# Fitting a minibinder around an exposed methionine

A methionine sits near the start of a helix on our target, a carrier domain-containing protein from *Polynucleobacter*. Its flexible, greasy side chain lies beside a hydrophobic patch bordered by acidic residues, which an 88-residue minibinder covers with two helices. All structures and binding effects described here are computed, not measured.

Target sequence: MLTFDNIISLIQDSLDGLYSASMIESKIQISDNTPLFGGQSNIDSMCFVALITDVEDGLCRSTGKDVFVVLSDIEELYPDSPVLTAGMLANYLVSLGND

Starting binder: SEVVTAEFLLEFFHLLKKEHPKFGRAFKKFLPFAHNFREENYPLPGEEFTVSSVREAMIEFVEENPHLKKFEKIFLEFFDKFVKENPN

Predicted complex (target, then binder):
Amino acid sequence: MLTFDNIISLIQDSLDGLYSASMIESKIQISDNTPLFGGQSNIDSMCFVALITDVEDGLCRSTGKDVFVVLSDIEELYPDSPVLTAGMLANYLVSLGND
Amino acid sequence: SEVVTAEFLLEFFHLLKKEHPKFGRAFKKFLPFAHNFREENYPLPGEEFTVSSVREAMIEFVEENPHLKKFEKIFLEFFDKFVKENPN
Repeated sequence: MLTFDNIISLIQDSLDGLYSASMIESKIQISDNTPLFGGQSNIDSMCFVALITDVEDGLCRSTGKDVFVVLSDIEELYPDSPVLTAGMLANYLVSLGND
Repeated sequence: SEVVTAEFLLEFFHLLKKEHPKFGRAFKKFLPFAHNFREENYPLPGEEFTVSSVREAMIEFVEENPHLKKFEKIFLEFFDKFVKENPN
């Protein structure tokens, strides 16, 4: 049921929400390589948690199941990356949501 | 003071949602409040939250949202227990 593009759209909607809540200063238009956390990301830990929890809620609405992101599982998928990108998160969520 | 990581906060969120599901909505509103509270009161750029600063933001959040006052004790006790059980 979940597709990569559906999840990218959900991440985009959540970032737009952070902007509307004044948690980030500028709208972020994402691509696969847009950094969300770590490295060159401008998003602090509180904003990142807000993003992740909003994405989890969106997935719950579309799938009817509670989704809980486990950051260490993402690190296992991308062990050499200093940054989490939108594409990485979406790939993880496609795998998690279609189990 | 101990730094509160994104992983720590997310784990706290997940546990709170499971144990006290009626607080989940209030906690989503807490996140932008806590972000702005830190910006206004502990203005070290790039600094992560500490356990102390998250707790202070929780108290202030309840003060600005009086309908939540009856939940303040439960919320703070749950956070304090989580901190004690996760000492990193």

That methionine is the target's M46. Each candidate makes one change to the baseline, the best design so far.

## F49→L

The binder's F49, in a loop, rests against the target's M46. With leucine there, predicted binding is essentially unchanged. L49 keeps the contact, so the aromatic ring seems dispensable.

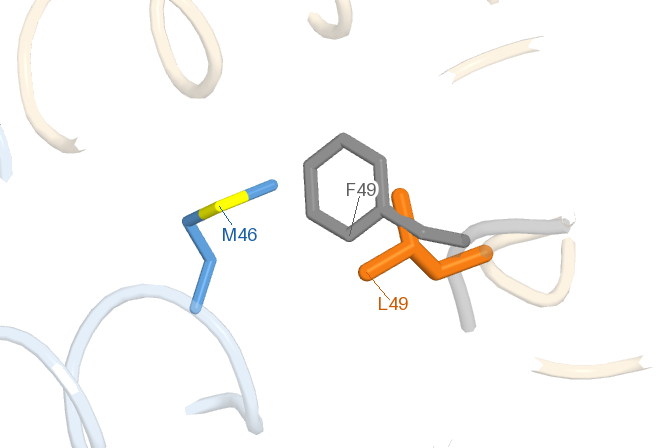
F49→L beside the target's M46, with the old side chain gray, the new one orange and target residues blue. These views use one predicted model apiece and draw its polar contacts as dashes; the discussion ignores those that don't recur across predictions.

## F49→V

Valine shortens the same M46-facing side chain further. The modelled interface holds level. V49 of the binder still reaches the target's M46, although the binder's L31 loses touch with it. Hydrophobic residues of several sizes apparently serve here.

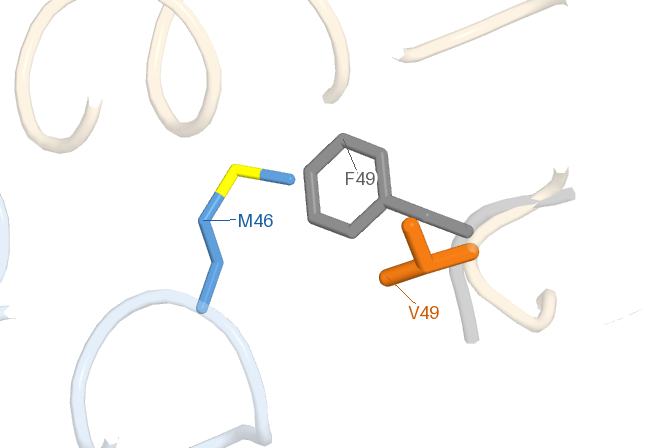
F49→V next to the target's M46.

## L10→F

On the binder's first helix, L10 nestles among the target's V49, I52, V69 and L71. Phenylalanine is predicted to impair binding severely. No reliable bound arrangement emerges, possibly because a rigid ring cannot fit where leucine does.

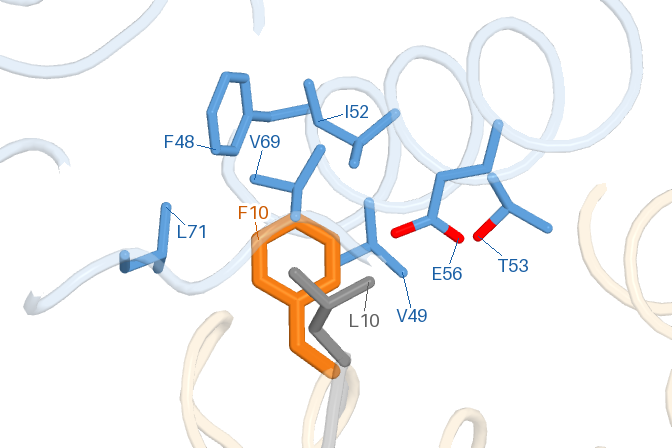
L10→F among the target's F48, V49, I52, T53, E56, V69 and L71.

## H14→E

The binder's H14 hydrogen-bonds to the target's E56 and leans against it, F68 and V69. The glutamate candidate is expected to be a much weaker binder, and the model cannot place it with confidence. A likely cause is that a hydrogen-bond donor gives way to a negative charge facing E56.

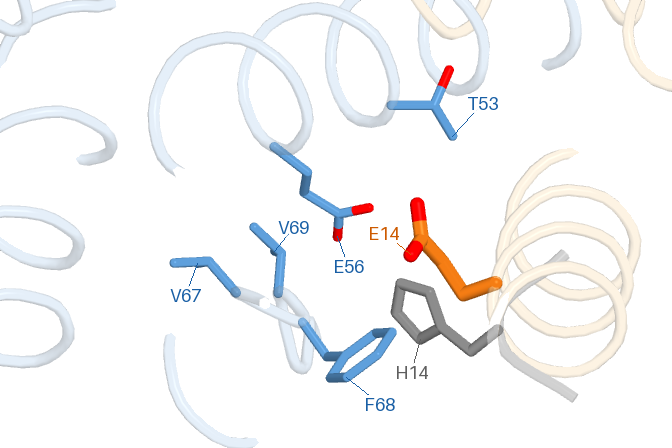
H14→E, overlaid on the baseline's pose, with the target's T53, E56, V67, F68 and V69.

## R38→L

R38, on the binder's second helix, forms a salt bridge with the target's D44. Leucine makes little computed difference. L38 only grazes the target's M46, while the binder's H35 gains contact with M46 and loses a hydrogen bond to the target's M23 backbone. The salt bridge may be worth little.

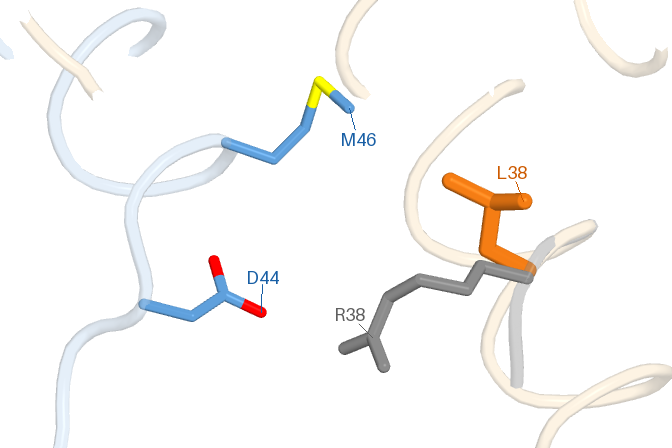
R38→L near the target's D44 and M46.

## F13→M

The binder's F13 lies against the target's T53. Swapping in methionine is computed to be neutral. M13 covers the same threonine, suggesting that a flexible chain can stand in for the ring.

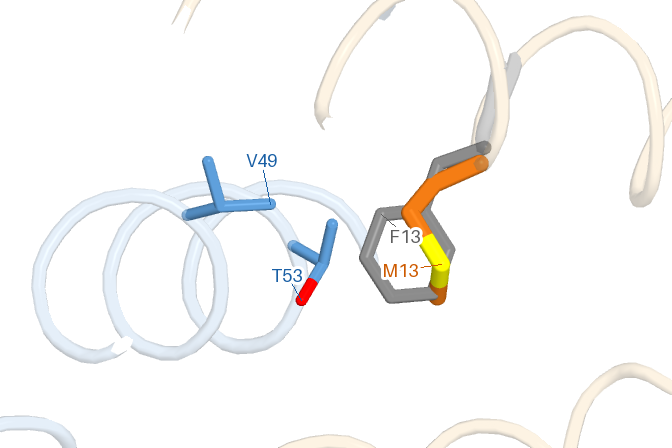
F13→M with the target's V49 and T53.

## L10→W

Tryptophan now replaces the binder's L10 amid the target's V49, I52, V69 and L71. The modelled interface deteriorates sharply. As with phenylalanine, no dependable placement is found, which points to a pocket with too little room for aromatic side chains.

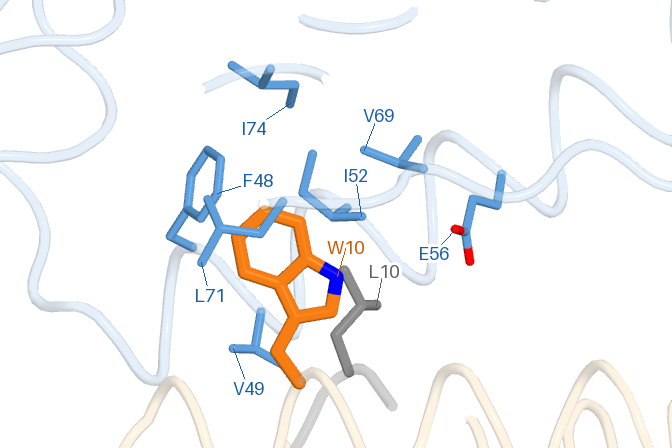
L10→W among the target's F48, V49, I52, E56, V69, L71 and I74.

## F13→Y

Tyrosine adds a hydroxyl to the binder's F13, the ring on the target's T53. This change is predicted to improve binding, and it enters the baseline. Y13 still touches T53, while the binder's K17 loses its salt bridge to the target's D57. These contacts do not explain the gain, though a hydroxyl, which phenylalanine and methionine both lack, may suit the acidic surroundings.

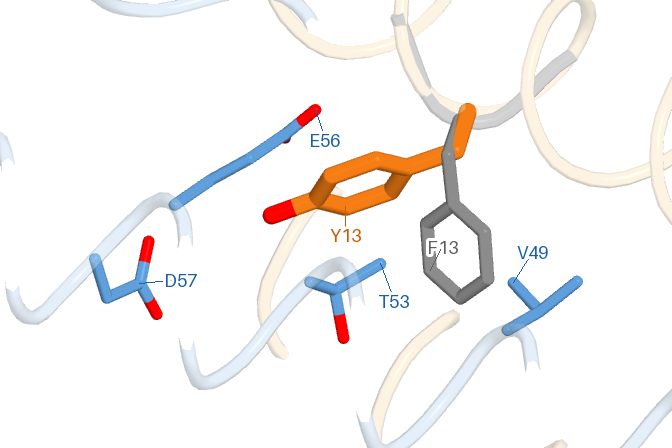
F13→Y with the target's V49, T53, E56 and D57.

## R38→Y

The binder's R38, partner of the target's D44, becomes tyrosine. Predicted binding stays about where it was. Y38 finds no lasting partner. Elsewhere, the binder's K17 regains the target's D57, and its A6 and F49 meet the target's F48 and S45, respectively.

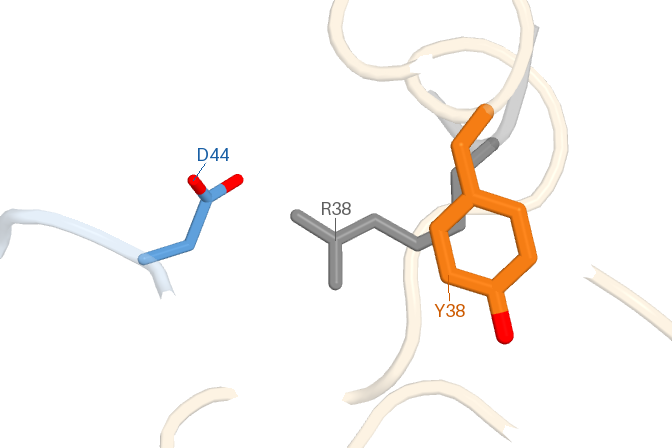
R38→Y near the target's D44.

## R38→K

Lysine preserves the charge with which the binder's R38 engages the target's D44. The candidate is expected to bind about as well as the baseline. K38 makes no persistent contact, so every replacement here has dropped the salt bridge without clear cost, perhaps because water competes for such pairs.

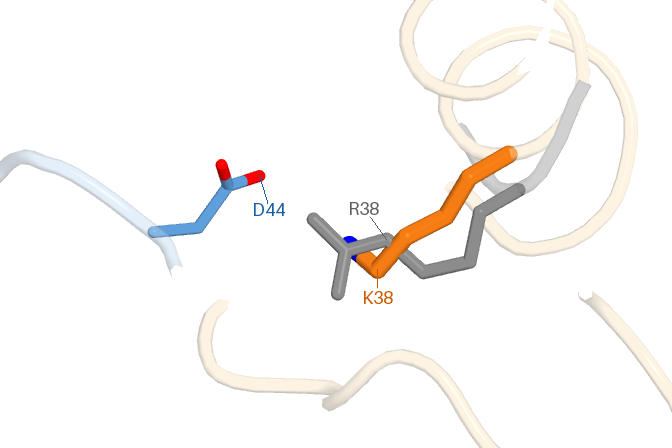
R38→K near the target's D44.

## P32→V

P32, in the binder's second helix, touches the target's M23. Valine leaves the modelled interface neither better nor worse. V32 retains that contact, so a small nonpolar side chain may be all it takes.

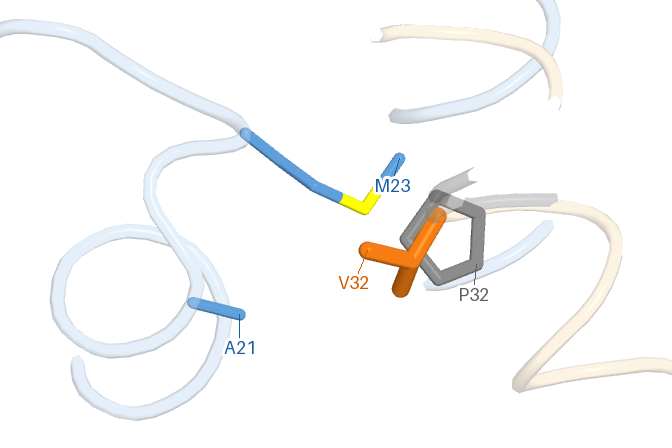
P32→V beside the target's A21 and M23.

## E48→K

The binder's loop residue E48 hydrogen-bonded to the target's S45 at the start, but has no stable partner in this baseline. Reversing its charge has no appreciable predicted effect. K48 is equally unattached, probably too peripheral to exploit the target's acidity.

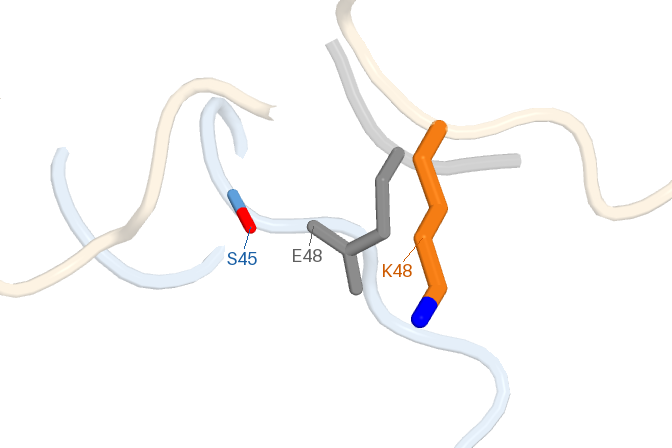
E48→K near the target's S45.

## A6→I

The binder's small A6 sits against the target's F37 and S45. Isoleucine is computed to be about as favorable as alanine. I6 additionally reaches the target's F48, V49 and L71, but the binder's L10 loses the target's V69. The new packing may merely trade against the old.

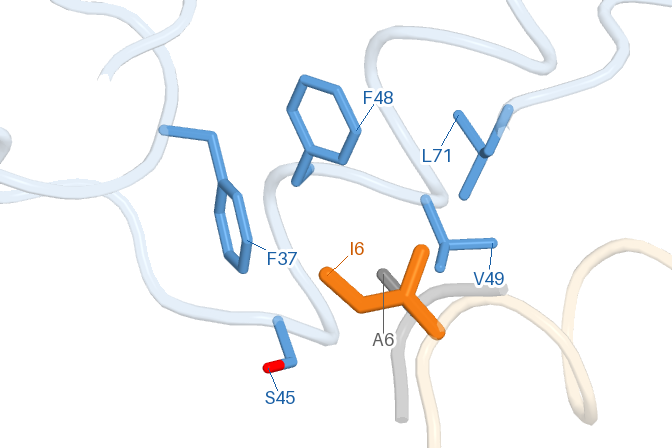
A6→I among the target's F37, S45, F48, V49 and L71.

## K28→R

On the binder's second helix, K28 lies across the target's T53 and pairs with D57. With arginine, expected binding hardly moves. R28 keeps those contacts, lies along D57 and also bridges to the target's D54, yet the extra pairing brings no evident benefit.

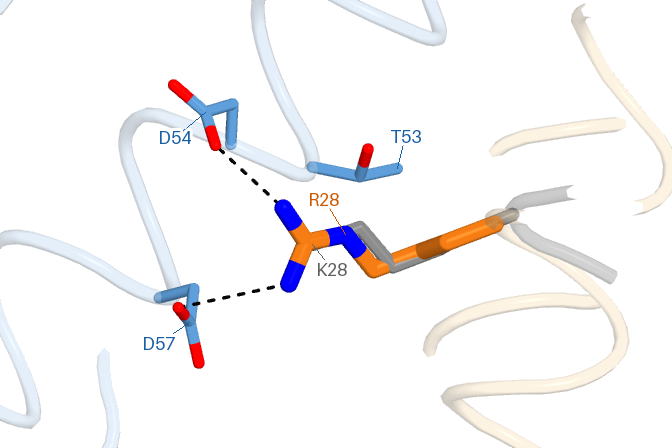
K28→R with the target's T53, D54 and D57.

## T5→I

T5, early in the binder's first helix, only brushes the target's S45. With isoleucine the modelled interface improves, and this candidate becomes the baseline. I5 settles against S45, which the binder's A6 relinquishes. The binder's E2 now meets the target's F37 and forms hydrogen bonds with S45 involving the backbone of each residue. The larger, nonpolar side chain plausibly helps seat this end of the helix.

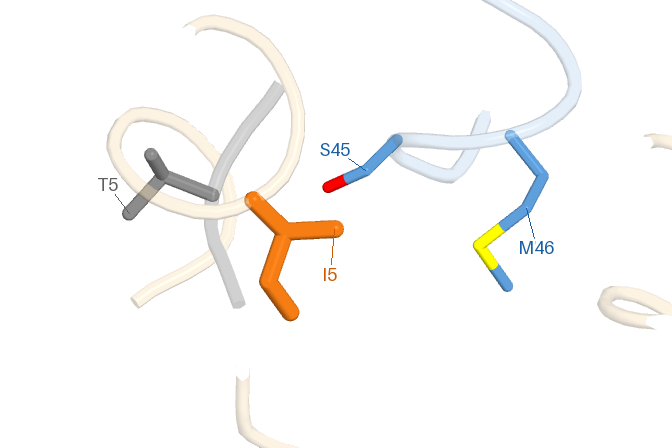
T5→I beside the target's S45 and M46.

## E7→R

The binder's E7 touches the target's L71 and lies near the like-charged E75. Arginine is predicted to leave binding much the same. R7 removes the like-charge pairing but scarcely reaches L71, so the effects may cancel.

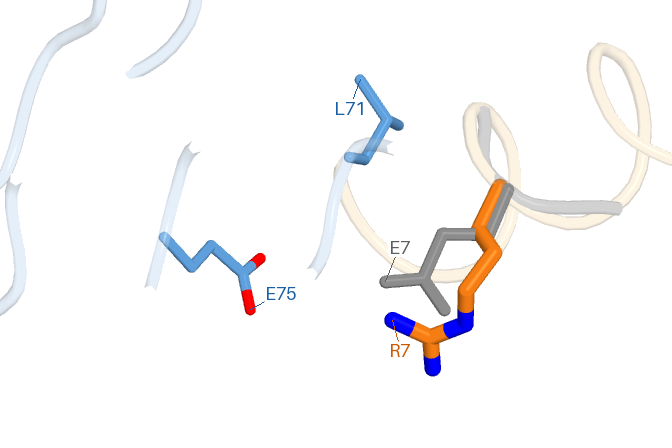
E7→R with the target's L71 and E75.

## K28→D

In this baseline, the binder's K28 touches the target's T53 and bridges to both D54 and D57. Aspartate reverses the charge, and the computed result is a near tie. D28 keeps no firm contact, and the binder's K17 loses a hydrogen bond to the target's V67 backbone. Together with the arginine result, this suggests that the salt bridges at 28 contribute little.

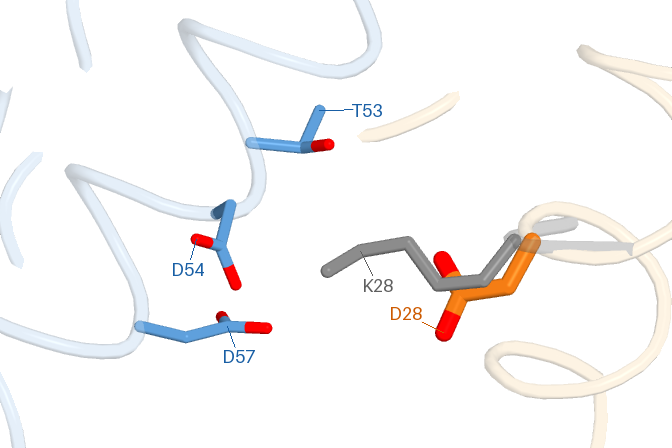
K28→D with the target's T53, D54 and D57.

## L31→I

The binder's L31 spans the target's M46, V49 and A50. Its isomer isoleucine yields no meaningful shift in predicted binding. I31 retains only M46, while the binder's L10 picks up the target's V49 and loses V69, and its H35 replaces A34 against M46. Neighbors may be compensating.

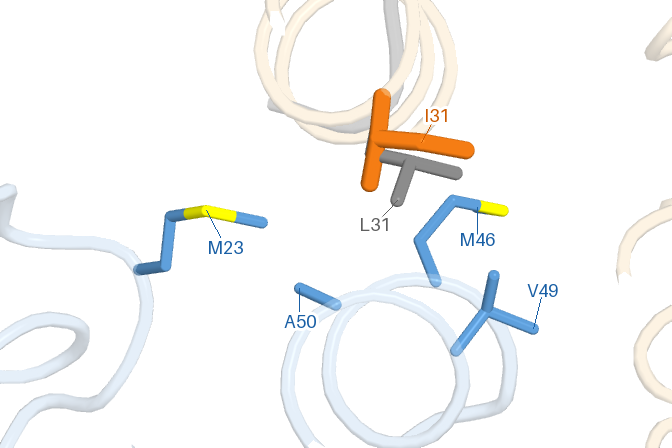
L31→I among the target's M23, M46, V49 and A50.

## P43→L

P43 lies in a binder loop with no sustained target contact. The modelled interface is indifferent to leucine. L43 also stays clear of the target, which probably explains the result.

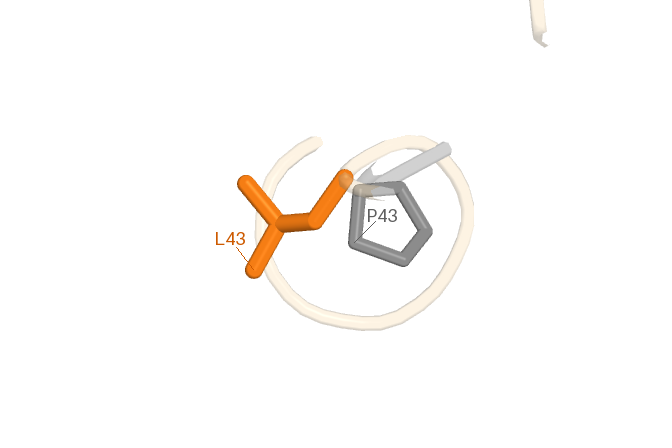
P43→L, with no target residue close enough to draw.

## The design with F13→Y and T5→I

The best design carries these two changes and is expected to be a much stronger binder than the start.

Final binder: SEVVIAEFLLEFYHLLKKEHPKFGRAFKKFLPFAHNFREENYPLPGEEFTVSSVREAMIEFVEENPHLKKFEKIFLEFFDKFVKENPN

Its interface is modelled with confidence. Here the binder's Y13 hydrogen-bonds to the target's D57, a possible role for the added hydroxyl, and the binder's K17 pairs with the target's E56.

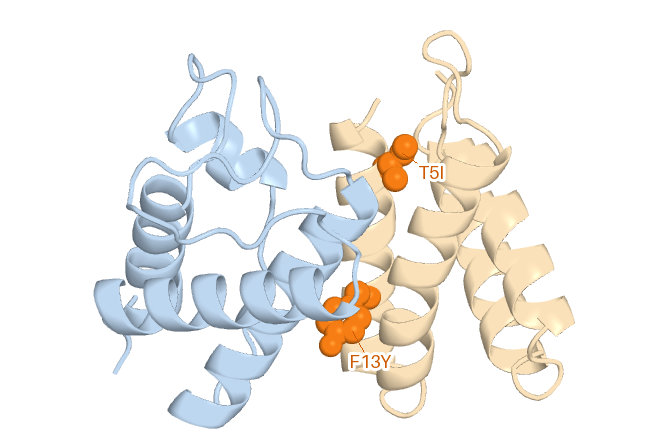
The final complex, target pale blue and binder pale orange, with the changed side chains at 5 and 13 as orange spheres.

## What this target wants

The predictions favor an interface built on the binder's first helix. Leucine at 10 suits the pocket formed by the target's I52, V69 and L71, and histidine at 14 suits E56 and F68. Tyrosine is preferred at 13, over the target's T53 and beside D57, as is isoleucine at 5, against S45.

Around the target's M46, the models place nonpolar binder residues at 9, 31, 34 and 49, with latitude in shape at 31 and 49. Salt bridges from binder positions 28 and 38 appear optional, and extra positive charge brings no predicted gain despite the acidic surface. What the predictions most strongly disfavor is a bulky aromatic at binder position 10, or glutamate at 14 facing the target's E56.